The target was the bacterial epoxyqueuosine reductase QueH.

Target sequence: MKDKLLLHSCCAACSIYVLQQLMSDWDLTVYFYDPNIHPRQEYNQRRDEMKAYCEKLKLDFLEGPYDTKKWLEKTKGLEQEPEKGKRCDICFDLRLGETARLAQAENFAAFATVLTISPHKDAKKISLIGQKLSQIFGVDFLDRDWKKNDGFKIACDLSKQENFYRQNYCGCLYSKKVYKLASSKNSTNLSAL

Starting minibinder sequence: MTQEELKKALEKLEEKADQMSDELKDLFKVYKIFFKKSETGKFTEEDKAAFVKLYKKLYIFEMLNGDDDLASDLIILQEKFAEKNIINQ

All structures and binding outcomes described here were computed rather than measured.

## Trial 1: Position 63

The binder replacement Met63Ala was predicted to strengthen binding and gave the new working design. The methionine, on helix 3, had lain against target His38, Thr68, Leu72 and Leu173, whereas alanine touched only Thr68. Binder Val52 and Tyr55, however, now reached target Tyr179, suggesting that the smaller side chain let the helix settle differently.

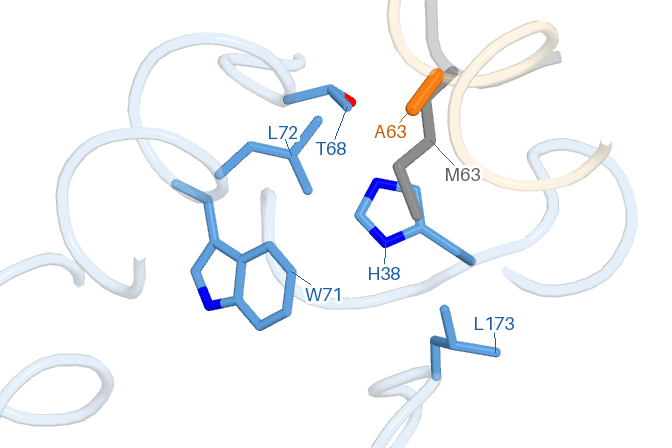
Met63Ala, with the old side chain in gray, the new in orange, and target residues including His38, Thr68, Leu72 and Leu173 in blue. These views use one predicted model apiece and draw its polar contacts as dashes; the text counts only contacts that most of the models share.

## Trial 2: Threonines on helix 3

Tyr55Thr/Glu62Thr/Ile76Leu/Gln89Glu scored below the working design. Thr55 lost the tyrosine's packing against target Leu173, Lys176 and Tyr179, and Thr62 lost a hydrogen bond to the backbone of target Arg40. The binder shifted, and these losses probably outweighed Leu76's closer contact with target Gln41.

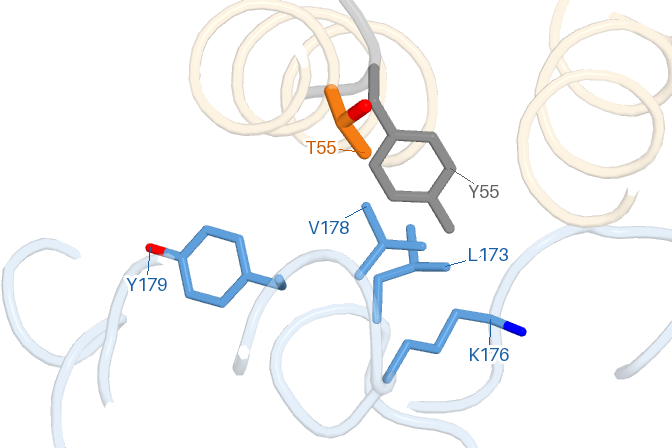
Tyr55Thr beside target Leu173, Lys176, Val178 and Tyr179.

## Trial 3: Acids and leucines

Tyr55Asp/Asp67Glu/Ile76Leu/Ile87Leu was predicted to weaken binding. Aspartate, short and charged, reproduced none of the tyrosine's packing. On helix 4, Leu87 kept contact with target Val178 but left Lys177 and Leu181. Either loss of buried surface could have contributed.

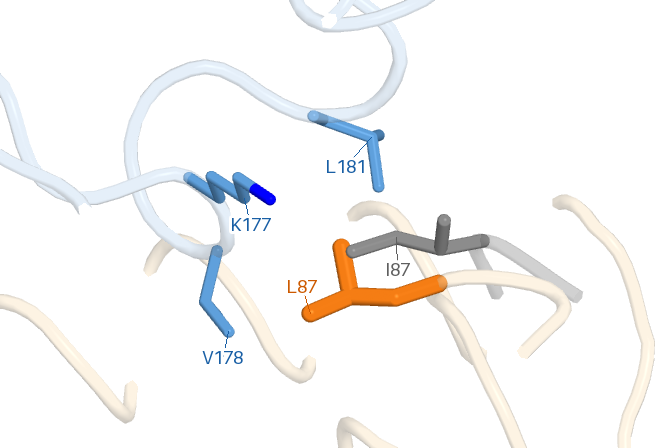
Ile87Leu with target Lys177, Val178 and Leu181.

## Trial 4: Charge reversals

Glu15Lys/Val52Thr/Lys56Glu/Glu62Asp scored above the working design and replaced it. Where Lys56 had rested on target Tyr179, Glu56 packed against target Leu173 and Tyr174 and hydrogen-bonded to the latter. That bond may have offset the nearby like charge of target Glu79, although its effect was not isolated. The shorter Asp62 retained the bond to target Arg40, Thr52 stayed against target Tyr179 and Ala182, and Lys15 made no lasting contact.

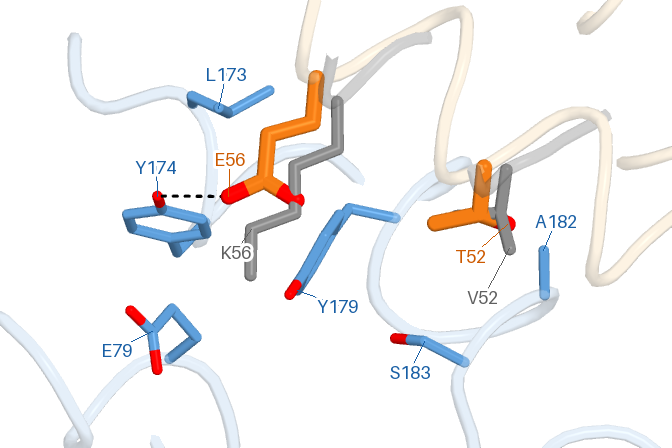
Lys56Glu and Val52Thr near target Glu79, Leu173, Tyr174, Tyr179 and Ala182.

## Trial 5: Helices 3 and 4 and their loop

Binding was predicted to weaken with Glu46Asp/Tyr55Phe/Asp67Asn/Ala82Leu. Phe55 kept target Leu173 but exchanged Lys176 and Val178 for Tyr179, while the bulkier Leu82 met target Ala182 instead of Val178. Both replacements thus withdrew packing from the same hydrophobic valine, a plausible cost.

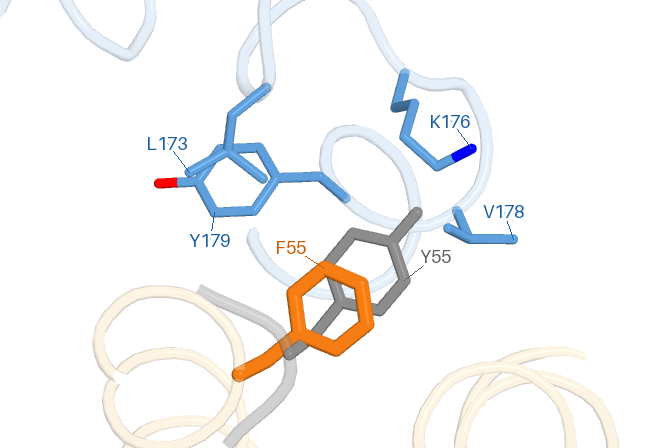
Tyr55Phe among target Leu173, Lys176, Val178 and Tyr179.

## Trial 6: Aromatics on helix 3

Lys53Phe/Asp62Ala/Leu64Trp scored far below the working design. The binder could not be placed reliably, so only its former contacts offered clues. Alanine removed the carboxylate that had bonded to target Arg40, and tryptophan may have been too large where leucine had met target Lys69.

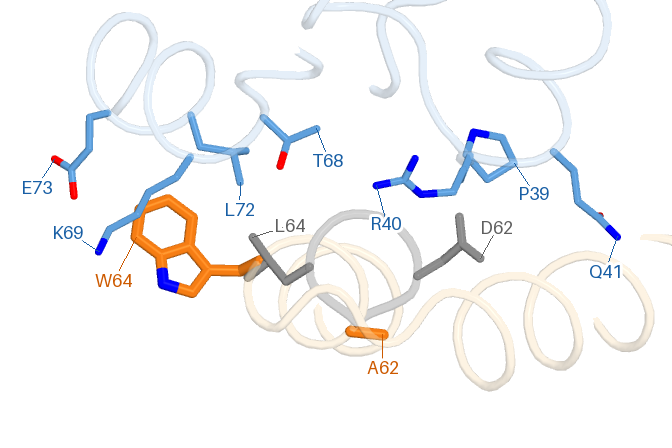
Leu64Trp and Asp62Ala with target Pro39, Arg40, Thr68, Lys69 and Leu72.

## Trial 7: Positions 52, 56 and 84

Thr52Val/Glu56Lys/Lys84Leu was predicted to weaken binding greatly. No dependable bound arrangement emerged. Losing Glu56's hydrogen bond to target Tyr174 may have mattered, but earlier designs had bound in the predictions with Val52 and Lys56, and Lys84 had made no regular contact. The contacts therefore did not explain the size of the drop.

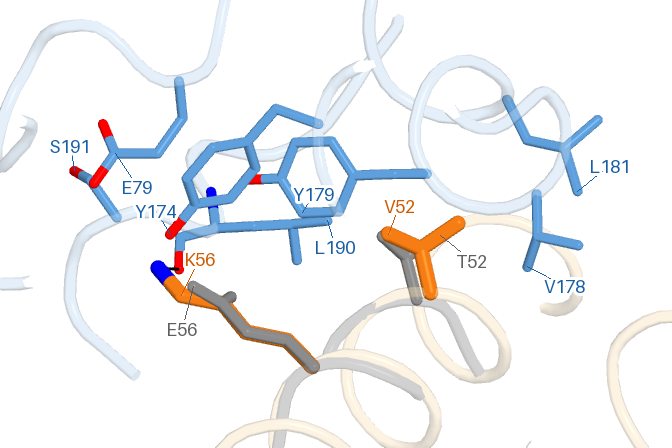
Glu56Lys and Thr52Val near target Glu79, Tyr174, Val178 and Tyr179.

## Trial 8: Positions 51, 67, 75 and 82

The variant Phe51Trp/Asp67Arg/Ile75Leu/Ala82Ser scored far below the working design, and its placement was uncertain. Ile75 and Ala82 had made nonpolar contacts with target Pro39 and Val178, respectively, which a new shape or a hydroxyl could have disturbed. Arg67 may also have been repelled by target Arg40.

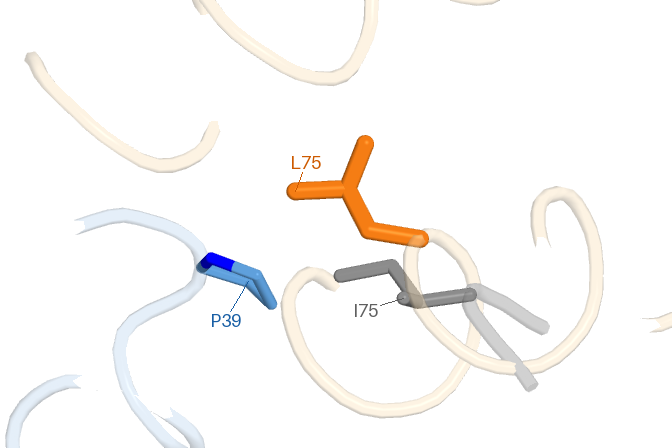
Ile75Leu next to target Pro39.

## Trial 9: Position 86

On its own, Ile86Trp was predicted to weaken binding sharply. The isoleucine, on helix 4, had only grazed target Val178 and Leu181, and tryptophan merely brushed Leu181. Binder Glu79 gained packing against target Lys176, but binder Ile60 left target Leu72 and the Ala63 backbone lost its hydrogen bond to target Arg40. In this setting, the large ring apparently disturbed distant contacts without finding a seat itself.

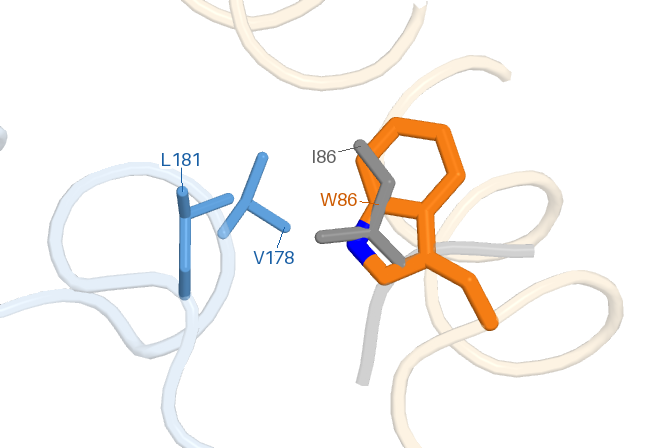
Ile86Trp with target Val178 and Leu181.

## Trial 10: Positions 46, 59 and 72

Glu46Asp/Tyr59Arg/Ser72Asn scored far below the working design and yielded no trustworthy complex. Of these binder residues, only Tyr59 had been well engaged, lying against target His38, Pro39 and Leu173. A charge on that largely nonpolar patch seemed the likeliest cause.

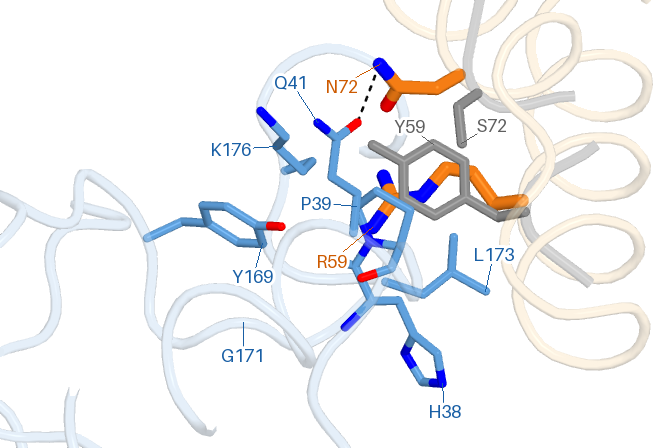
Tyr59Arg and Ser72Asn beside target His38, Pro39, Gln41 and Leu173.

## Trial 11: Helix 3 and the loop glycine

Predicted binding weakened greatly with Glu45His/Lys48Met/Tyr59Asn/Gly66Leu, and the binder's position was unresolved. Small, polar Asn59 would be expected to cover target Leu173 poorly. Replacing Gly66 may also have strained the binder loop near target Arg40.

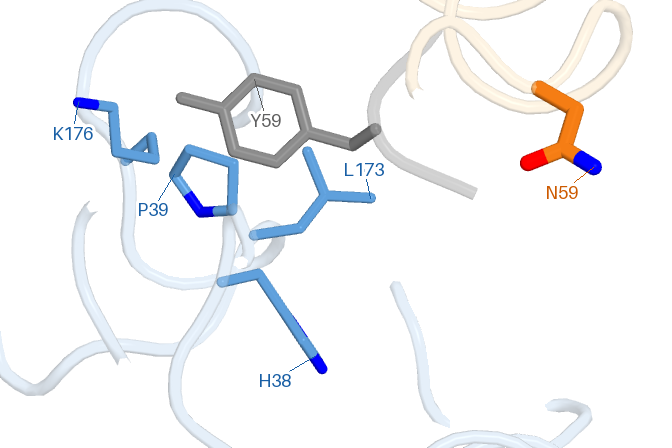
Tyr59Asn, overlaid on the earlier design's pose, with target His38, Pro39, Leu173 and Lys176.

## Trial 12: Positions 52, 67 and 76

Thr52Val/Asp67Glu/Ile76Thr was predicted to strengthen binding and was carried forward. Asp67 had scarcely reached the target, but glutamate, one methylene longer, packed against target Arg40 and hydrogen-bonded to Asn44. Thr76 added a hydrogen bond to target Gln41, while Val52 kept the threonine's partners. The new polar contacts were the likeliest source of the gain.

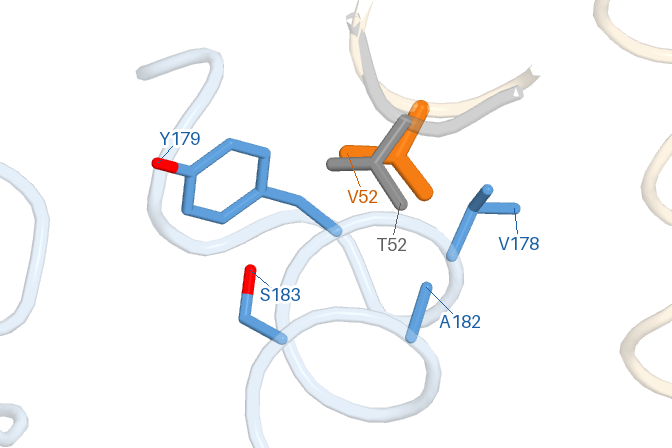
Thr52Val near target Val178, Tyr179, Ala182 and Ser183.

## Trial 13: Changes in bulk

Asp62Trp/Ile75Ala/Ile87Tyr scored far below the working design. Trp62 gave up the bond to the target Arg40 backbone and found no substitute. Ala75 still met target Pro39, and Tyr87 traded target Val178 for Leu181. The binder moved, and despite some new contacts, its Tyr55 and Glu56 left target Leu173, consistent with Asp62 having helped to position helix 3.

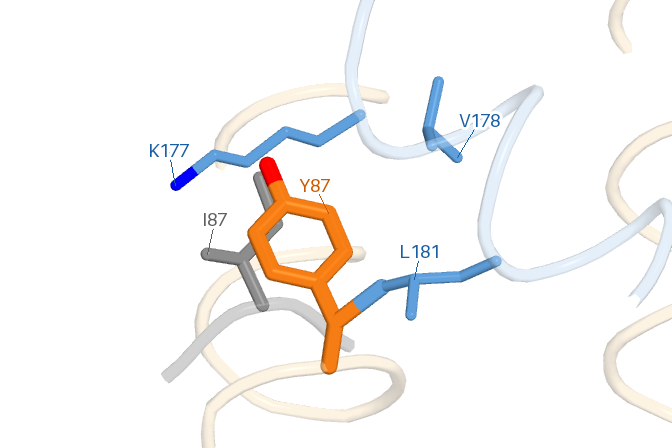
Ile87Tyr alongside target Lys177, Val178 and Leu181.

## Trial 14: Three acids and position 51

Phe51Tyr/Asp62Glu/Glu67Asp/Glu79Ile was predicted to weaken binding severely. Glu62 preserved the bond to the target Arg40 backbone, but binder Ala63 lost its own bond to that residue. The shortened Asp67 no longer reached target Asn44, and Ile79 exchanged a salt bridge with target Lys176 for packing against Pro39. These polar losses may have acted together.

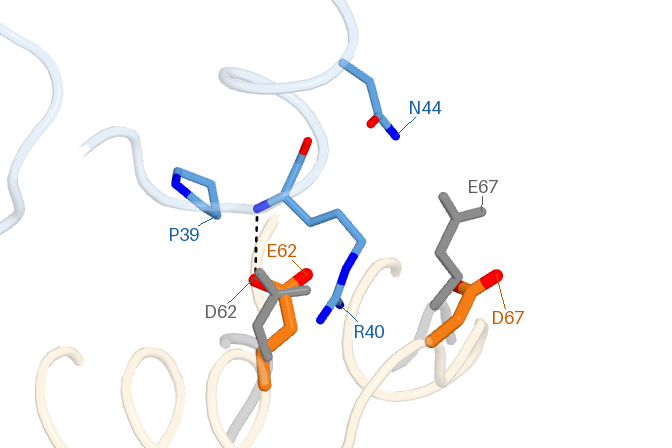
Asp62Glu and Glu67Asp with target Pro39, Arg40 and Asn44.

## Trial 15: Positions 59, 67, 79 and 82

Tyr59Arg/Glu67Met/Glu79Gly/Ala82Val scored far below the working design, with no credible binding geometry. Arginine again replaced a ring on the nonpolar patch, and the carboxylates that had engaged target Asn44 and Lys176 were removed. Glycine may additionally have destabilized helix 4.

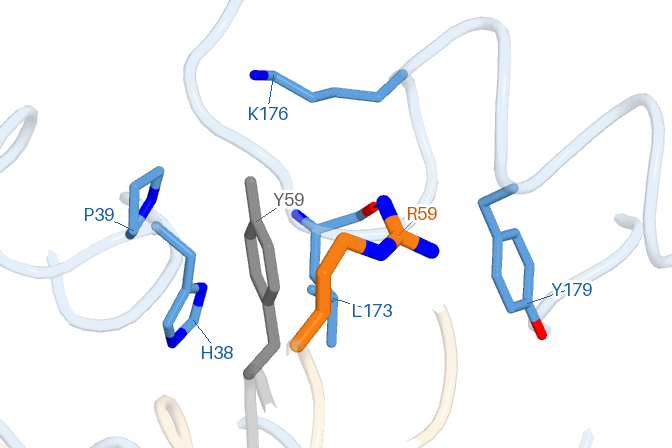
Tyr59Arg among target His38, Pro39, Leu173, Lys176 and Tyr179.

## Trial 16: Rings in the loop

A large weakening of binding was predicted for Ala49Lys/Asp62Glu/Gly66Pro/Glu67Phe. Glu62 and the Pro66 backbone both hydrogen-bonded to target Arg40, but Phe67 lost the glutamate's contacts with target Arg40 and Asn44. Binder Ala63 also parted from target Arg40 and Thr68, suggesting a poorer fit at the end of helix 3.

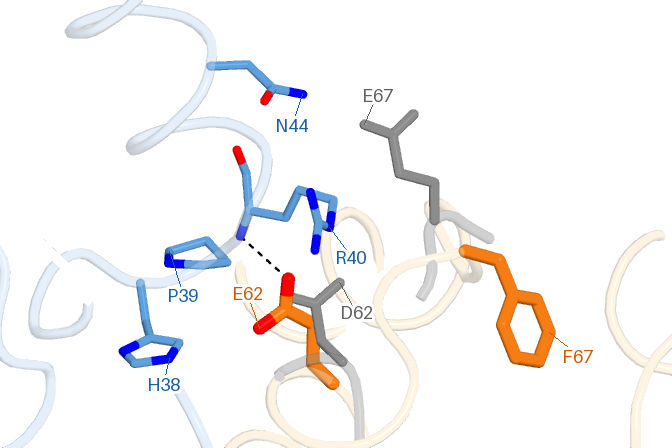
Asp62Glu and Glu67Phe near target His38, Pro39, Arg40 and Asn44.

## Trial 17: Hydrophobic replacements

Glu45Ile/Tyr59Leu/Leu64Val/Ile86Trp scored above the working design and succeeded it. Of their predecessors' partners, the smaller Leu59 kept only target Leu173 and Val64 only target Lys69, while Ile45 made no sustained contact. Binder Tyr55 and Glu56 left target Leu173, but Trp86 and Lys48 now packed against target Leu181, Phe51 against Val178, and Glu56 against Tyr179. Since Ile86Trp alone had fared badly, the accompanying replacements, or those of trial 12, probably allowed the ring to settle.

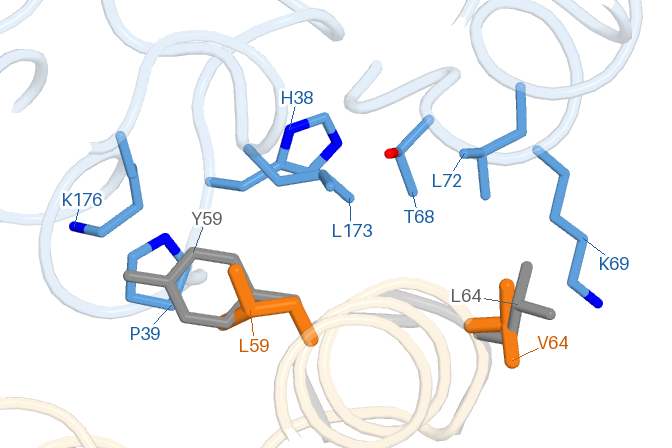
Tyr59Leu and Leu64Val with target His38, Pro39, Lys69, Leu72 and Leu173.

## Trial 18: Helix 1 and position 55

Leu6Met/Leu13Met/Tyr55Phe was predicted to weaken binding greatly. The contacts explained little: Phe55 still lay against target Lys176 and Val178, neither methionine engaged the target, and only the packing of binder Glu56 against target Tyr179 disappeared. The missing hydroxyl or altered packing within the binder could have been responsible.

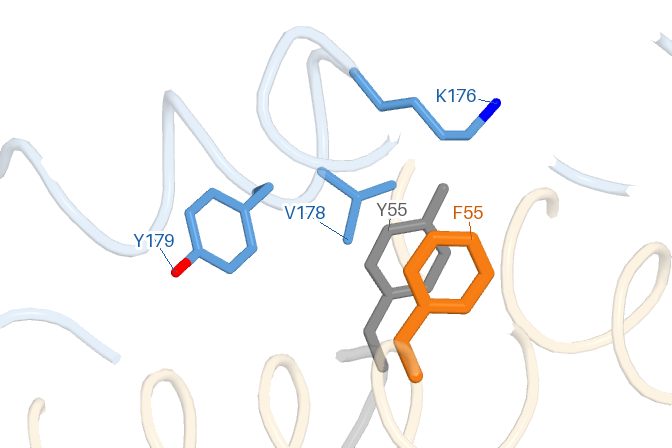
Tyr55Phe beside target Lys176, Val178 and Tyr179.

## The resulting design

The best design was that of trial 17, which scored far above the start and differed from it by Glu15Lys/Glu45Ile/Lys56Glu/Tyr59Leu/Glu62Asp/Met63Ala/Leu64Val/Asp67Glu/Ile76Thr/Ile86Trp.

Final sequence: MTQEELKKALEKLEKKADQMSDELKDLFKVYKIFFKKSETGKFTIEDKAAFVKLYEKLLIFDAVNGEDDLASDLITLQEKFAEKNWINQ

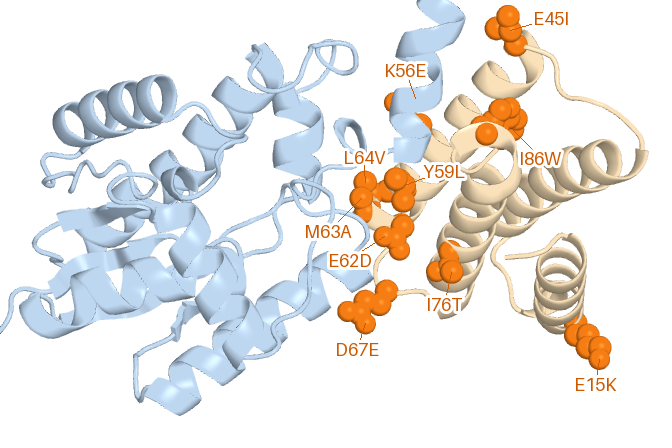
The final complex, with the target in pale blue, the binder in pale orange and side chains that differ from the start as orange spheres.

The predictions favored an interface carried by binder helices 3 and 4 and their connecting loop, with acids supplying the main polar contacts: Glu56 to target Tyr174, Asp62 to the target Arg40 backbone, Glu67 to target Asn44, and Glu79 to target Lys176. They also favored nonpolar coverage of the target helix from Val178 to Ala182 by binder Phe51, Val52, Tyr55, Ala82 and Ile87, joined by Trp86 only where it could pack against target Leu181. Elsewhere, the preferences were a hydrophobic residue at binder position 59 against target Leu173, Ile75 against target Pro39, and a small Ala63 against target Thr68.

Designs scored lower when they replaced binder Tyr55, made position 59 charged or small and polar, replaced Gly66, or removed the acids at positions 62, 67 or 79. These changes always came in combinations, so they indicated what to avoid without establishing each residue's share.